Researcher: The starting design is a 64-residue minibinder against an integrative and conjugative element protein from Bacilli.

Target: MRSHLGVRLSYEAKYYLESIQALIQEKLDAKINEQDVENLEKATKSYLKEIDNELGATSVTLILKASASSILEEAFEKTKSLSLKDWHKLDNEMKHSISSIPKDKDVGTLSVRFFLENSIITSLEGYQKEFMTSEMVRQVRLSYVIKLVIFGYYKEIMQ

Starting binder: MAFFTLEEIIEFVKKPLGKGRKVGIEVLRKKVDEEKGTVEYTLRAKGFPNYDIEVILTAPMPKQ

Predicted complex (target, then binder):
């Protein structure tokens, strides 16, 4: 079961996220041609017609879209096995990479409404405490956790 | 619809898309076109790595 999670991302998090979205959409467009989408549409329509002939008059259109939510879920899955040492190393790398991010690029709105599996939301909230260092007084903000998870995936697939 | 609820239609669509995956369906929109006598549903199927599948269904309205 999935729930909505509204988060205001930093510019850097949005930059990483949108860079991943652009790459994934490009790969989808290159790999999945129009005929493959049409075949899936036809299969869906044929299945509906088998159940009820009147549903065979249903028009079906499928659009494959790289989404912030599905990318964050995949970013979590790809990084969930990292040790705490790995997370600290990744955080240091992210901080050093911030100066190389173009500051004048349009990344759109910073408010993002994710739709995530509840278990993933629970795990991300758990990271808020787990990522604390002994010198910190407060747990890490959820938006920062999300940024770090996205950056981990960004590092893996972009460079 | 005379034979099926929206929930039943969603479950039927999930089978071709899911193929053993845990597919979540979000209903984005319902739009009635009274002039054409059709109803349009826009759904979002989630559970795929990196992407969603938007499903647009246009069906004739049940007779009154």
């Amino acid at each position: 079961m999935r729930s909505h999670l509204g988060v205001r991302l930093s510019y850097e998090a949005k930059y990483y996220l949108e860079s991943i979205q652009a790459l994934i959409q490009e790969k989808l467009d290159a790999k999945i041609n129009e005929q493959d989408v049409e075949n899936l549409e036809k299969a869906t329509k044929s299945y509906l017609k088998e159940i009820d002939n009147e549903l065979g008059a249903t028009s079906v259109t499928l659009i494959l879209k790289a989404s912030a939510s599905s990318i964050l879920e995949e970013a979590f899955e790809k990084t969930k096995s990292l040790s705490l040492k790995d997370w600290h190393k990744l955080d240091n790398e992210m901080k050093h990479s911030i100066s190389s991010i173009p500051k004048d690029k349009d990344v759109g709105t910073l408010s993002v409404r994710f739709f995530l599996e509840n278990s993933i939301i629970t795990s991300l909230e758990g990271y808020q405490k787990e990522f604390m260092t002994s010198e910190m007084v407060r747990q890490v903000r959820l938006s920062y956790v999300i940024k770090l998870v996205i950056f981990g995936y960004y590092k893996e697939i972009m460079q | 619809m005379a034979f099926f609820t929206l929930e039943e239609i969603i479950e039927f669509v999930k089978k071709p898309l899911g193929k053993g995956r845990k597919v979540g369906i979000e209903v984005l929109r319902k739009k009635v076109d009274e002039e054409k006598g059709t109803v349009e549903y826009t759904l979002r199927a989630k559970g795929f790595p990196n992407y969603d599948i938007e499903v647009i269904l246009t069906a004739p309205m049940p007779k009154q």

How does it sit?

Modeller: The binder's third strand pairs, backbone to backbone, with target S59, T61, I63 and K65. Its helix lies against target L40, T44, Y47, L48 and I51, while its first two strands reach target F115. These structures are computed, and each effect reflects a prediction model's rating of the interface, not a measurement. Every variant is compared with the template, the best design so far.

Researcher: What does P49L do? That loop proline only grazes target E74.

Modeller: It is predicted to be deleterious. The variant cannot be placed reliably on the target, so contacts offer no explanation. Proline's rigid ring may help shape the loop.

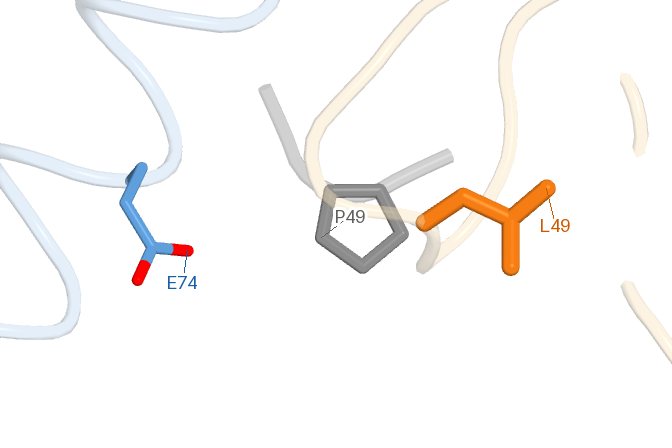
P49L near target E74, with the old side chain gray, the new one orange and target residues blue. The close-ups each come from a single predicted structure, whose polar contacts are dashed; the text goes by what most predictions agree on, which may be fewer bonds.

Researcher: What about F12Y, N50E and D52E together? Binder F12 rests on target Y47, L48 and I51, N50 touches target I24, E74 and Y153, and binder D52 hydrogen-bonds to target K65, S67 and S70.

Modeller: The combination is predicted to be neutral. Y12 trades target Y47 for L55, and E52 loses the bond to target S70. E50 adds backbone bonds to target S67 and S70 but brings a like charge near target E74. Gains and costs may cancel.

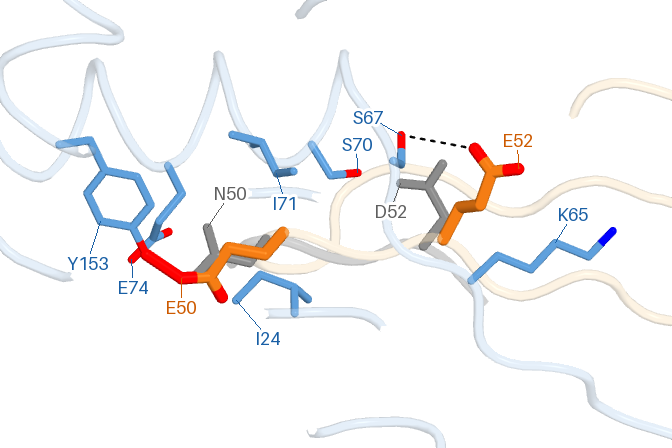
N50E and D52E among target I24, K65, S67, S70, E74 and Y153.

Researcher: And F3K, at a loop position with no steady target contact?

Modeller: A neutral effect is predicted. K3 forms salt bridges with target D52 and E54, but such pairs may add little when water competes for the charges.

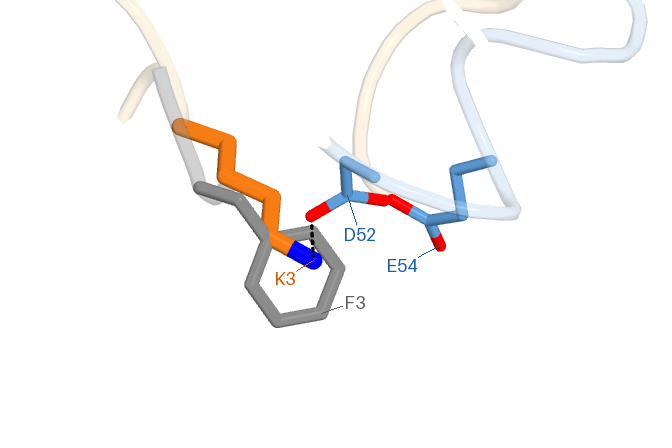
F3K beside target D52 and E54.

Researcher: In the second strand, K46 lies against target R2 and F115. How does K46Y fare?

Modeller: This change is predicted to be beneficial and enters the template. Y46 keeps the same partners, while the bond to target S70 shifts from binder D52 to the N50 backbone. An aromatic ring probably suits target F115 better, and it removes a positive charge beside target R2.

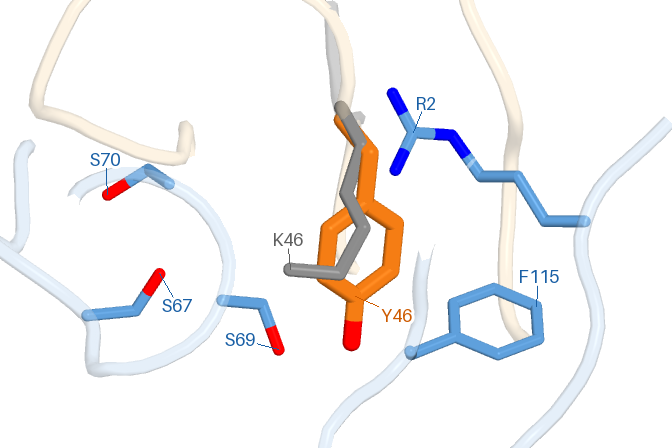
K46Y with target R2, S69 and F115.

Researcher: Take F3K, F4Y and D52S. F3 has no steady partner, F4 touches target D52 and L55, and the binder's own D52 bonds to target K65 and S67.

Modeller: Together they are predicted to be beneficial, and all three carry forward. K3 makes a salt bridge and Y4 a hydrogen bond with target D52, while S52 keeps the aspartate's bonds. Binder E26 gains contact with target H4 and F115, and Y46 with target S69. Better pairing around target D52 may help, but no single change can take credit, and F3K alone was neutral on the earlier template.

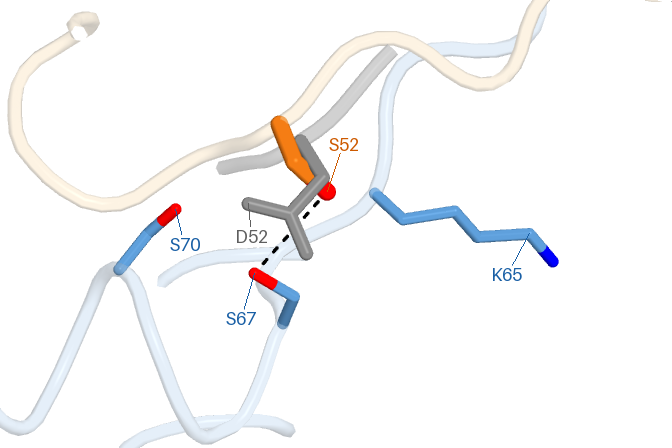
Binder D52S beside target K65, S67 and S70.

Researcher: P16, in the helix, meets target T44 and Y47. What happens with P16A?

Modeller: It is predicted to be neutral. A16 keeps both contacts, although binder L17 loses target L62. A small nonpolar side chain seems sufficient.

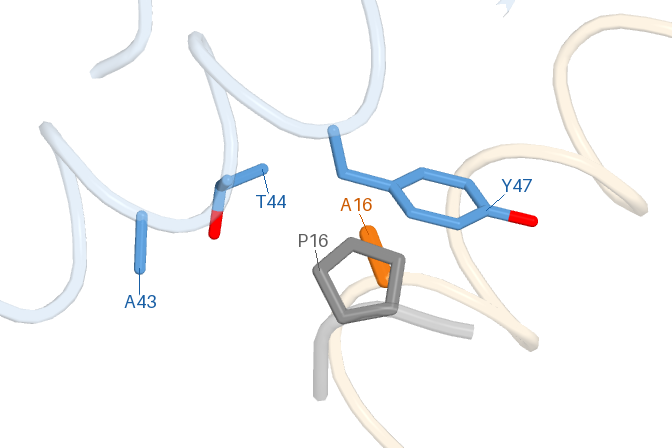
P16A against target A43, T44 and Y47.

Researcher: Binder T58 pairs through its backbone with target S59. What of T58Y?

Modeller: The prediction is neutral. Y58 lies against target T58 and S59, with a backbone bond now to target T58. Binder L57 loses its contacts and P60 changes partners, so the strand end appears to rearrange without net gain.

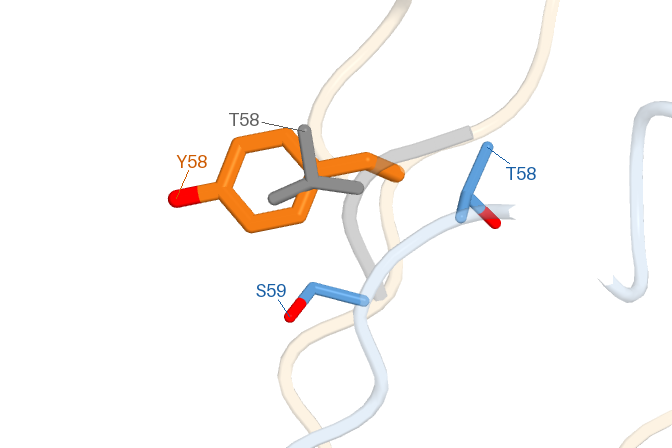
Binder T58Y alongside target T58 and S59.

Researcher: And K15R, where the helix lysine leans on target Y47?

Modeller: That swap is predicted to be neutral. R15 rests on the same ring, probably because both side chains offer a long stem to pack with.

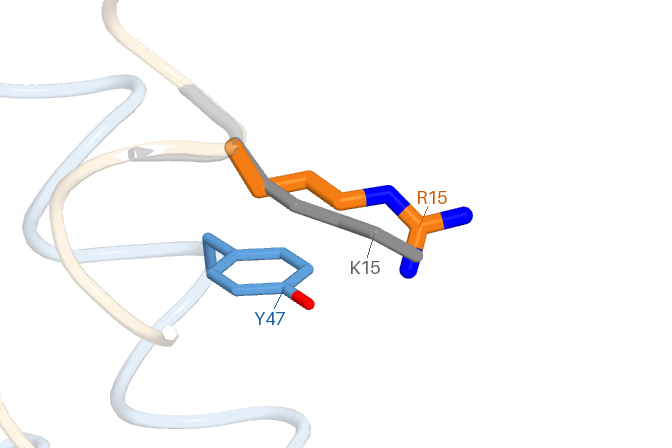
K15R next to target Y47.

Researcher: K63, in the binder's tail, makes no lasting contact. How about K63R?

Modeller: Its predicted effect is neutral. R63 finds no steady partner either, as expected outside the interface.

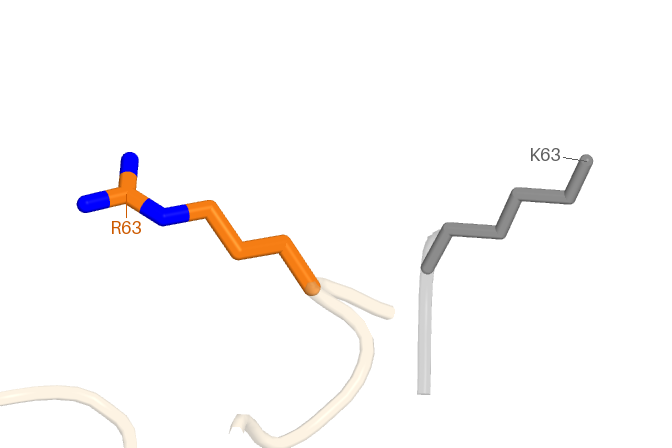
K63R, with the old binder laid onto the new pose and no target residue close enough to draw.

Researcher: Binder S52 bonds to target S67 and the backbone of target K65. What does S52E do?

Modeller: It is predicted to be neutral. E52 keeps both bonds and adds packing against target S67, while contacts elsewhere come and go. Aspartate, serine and glutamate all make these bonds, which may explain the tolerance.

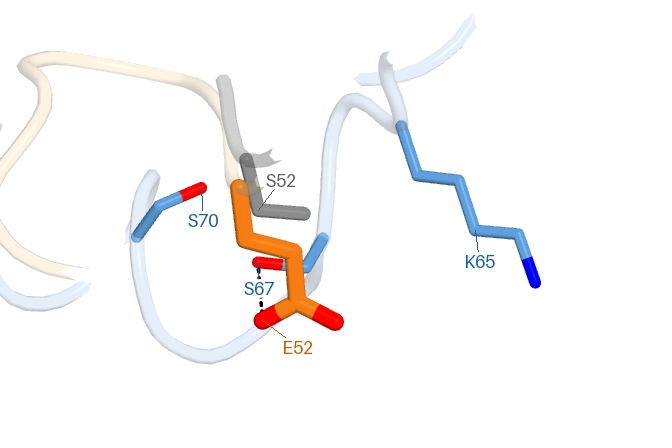
S52E with target K65, S67 and S70.

Researcher: Loop residue N50 touches target I24 and E74 and hydrogen-bonds to target Y153. What about N50G?

Modeller: Removing the side chain is predicted to be neutral. G50 only brushes the target and loses the hydrogen bond, suggesting that the asparagine's contacts contribute little overall.

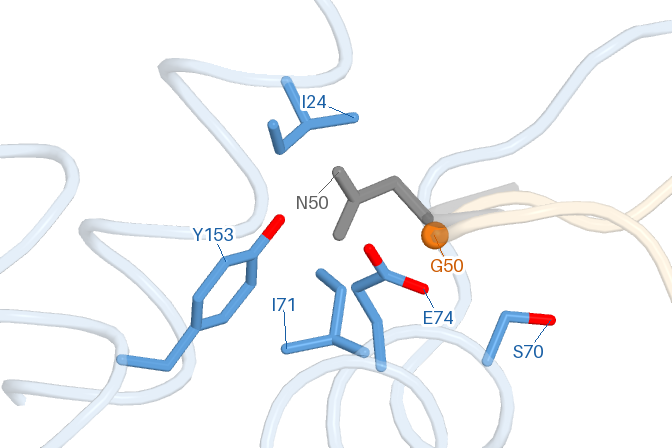
N50G near target I24, E74 and Y153.

Researcher: Consider Y4H, V55L and T58Y. Y4 contacts target D52 and L55, V55 sits on target L62, and binder T58 pairs with target S59.

Modeller: This set is predicted to be neutral. Binder H4 still bonds to target D52 but leaves target L55. The new leucine reaches target V60 as well as L62, while Y58 makes only glancing contact and binder L57 loses its packing. Added nonpolar contact may offset the losses.

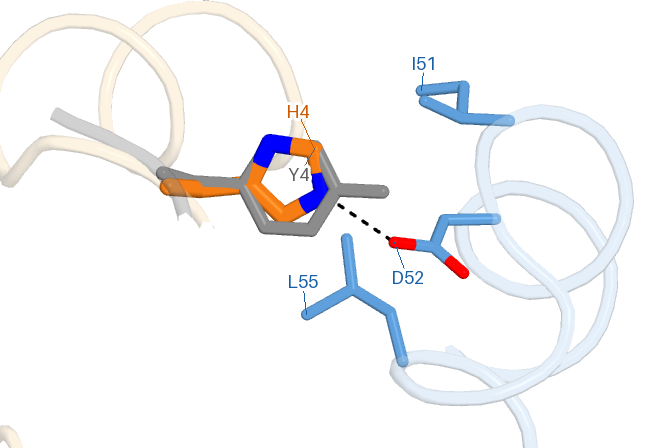
Y4H beside target I51, D52 and L55.

Researcher: How does N50R fare, replacing the asparagine that meets target I24, E74 and Y153?

Modeller: Arginine is predicted to be neutral there. R50 touches target I24 and E74 but loses Y153. No salt bridge appears, so the opposite charges seem to bring little.

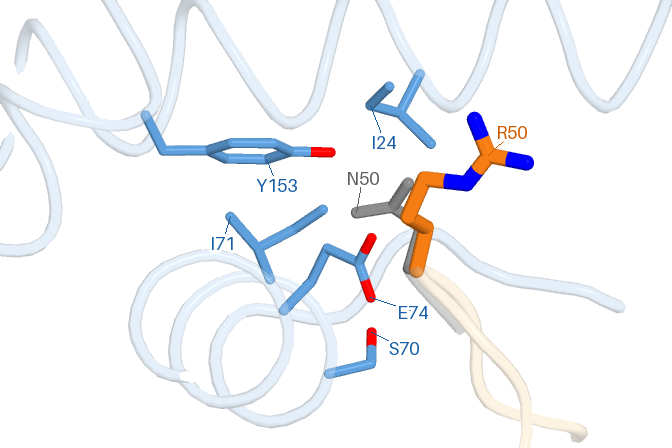
N50R among target I24, E74 and Y153.

Researcher: L57, in the third strand, nestles against target T58 and V60. What about L57N?

Modeller: It is predicted to be deleterious, so leucine stays. N57 exchanges that packing for a hydrogen bond to the backbone of target S59. The T58Y variants lose the same packing without penalty, so the cost may come from putting a polar amide in nonpolar surroundings.

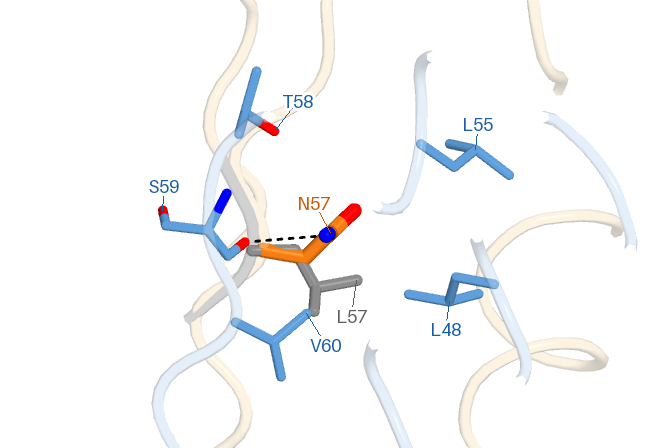
L57N with target T58, S59 and V60.

Researcher: In the current template, helix residue F12 touches target L48, I51 and L55. What does F12A do?

Modeller: It is predicted to be strongly beneficial, and this variant becomes the template. A12 sits on target Y47 and L48, and binder E8 reaches target I51. Binder A2 and K3 gain backbone bonds to target E54 and D52, respectively, while the K3 salt bridge and Y4's contacts with target D52 disappear. The smaller side chain may let the helices settle together in a way that phenylalanine or tyrosine prevents.

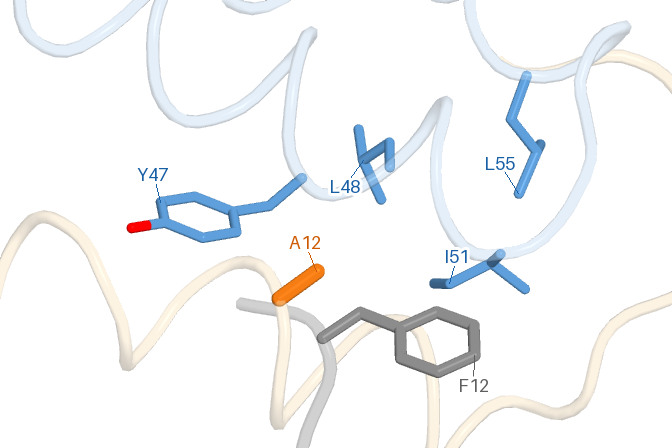
F12A facing target Y47, L48, I51 and L55.

Researcher: And N50G on this template, where N50 still meets target I24, E74 and Y153?

Modeller: Here too it is predicted to be neutral. G50 skims the surface, while binder S52 gains bonds to target K65 and S70, and binder E54 packs against target K65. These may compensate for the missing side chain.

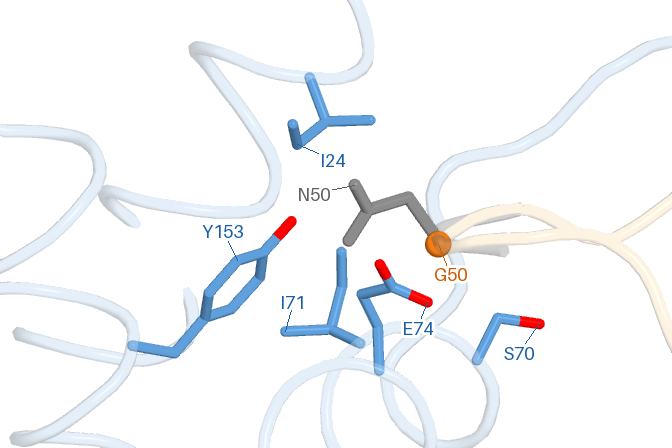
N50G with target I24, S70, E74 and Y153.

Researcher: I9, in the helix, contacts target L48. What of I9V?

Modeller: The shorter side chain is predicted to be neutral. V9 still reaches target L48, which seems enough, although binder A2 loses its bond to target E54.

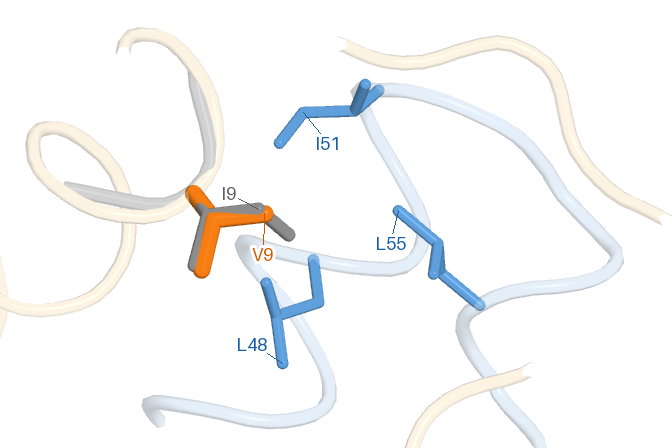
I9V near target L48, I51 and L55.

Researcher: What about E26P, T58R and A59G? E26, in the first strand, bonds to target H4 and touches F115. Binder T58 pairs with target S59, and A59 rests on target T58.

Modeller: The trio is predicted to be strongly deleterious and is not kept. P26 retains only target F115, R58 keeps the backbone pairing, and G59 has no steady contact. Binder A2 and K3 also lose their backbone bonds to the target. Proline and glycine can both destabilize strands, a plausible cause, but the three effects cannot be separated.

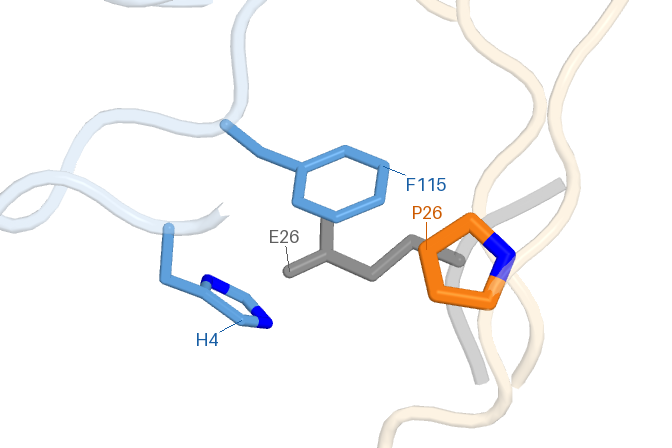
E26P beside target H4 and F115.

Researcher: Which design ranks best overall?

Modeller: The one carrying F3K, F4Y, F12A, K46Y and D52S. It is predicted to be far better than the start, and its interface is modelled with confidence.

Best design: MAKYTLEEIIEAVKKPLGKGRKVGIEVLRKKVDEEKGTVEYTLRAYGFPNYSIEVILTAPMPKQ

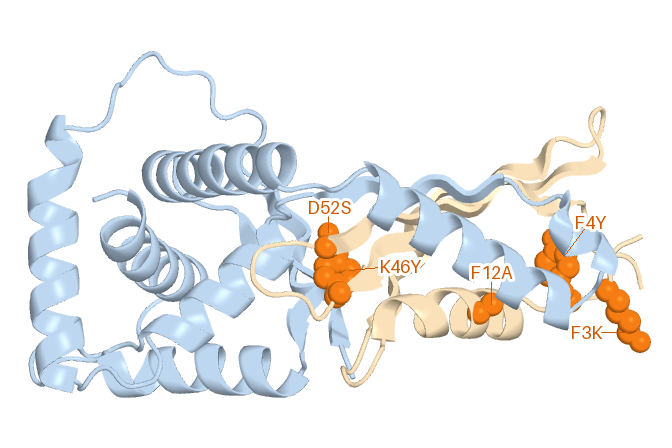
The whole final complex, with the target pale blue, the binder pale orange and side chains that differ from the start as orange spheres.

Researcher: So what does this target want from a binder?

Modeller: The predictions favor a strand that pairs with target S59 to K65 through the backbones of binder positions 52, 54, 56 and 58. Between them, nonpolar I53, V55 and L57 cover target L64, L62 and V60, and nearby Y51 rests on target L28 and L64. Against the target helix bearing Y47 and L48, they favor a small side chain at binder position 12, flanked by nonpolar ones at 9 and 16. At binder position 46, facing target R2 and F115, tyrosine is preferred to lysine. Binder K3, Y4 and S52 are favored as a group, with position 52 accepting several side chains that can bond to target S67.

Binder position 50 is tolerant, and 15 and 63 accept arginine for lysine. The predictions argue against a bulky ring at 12, a polar residue at 57, leucine in place of P49, and the combination that puts proline and glycine into the binder's strands.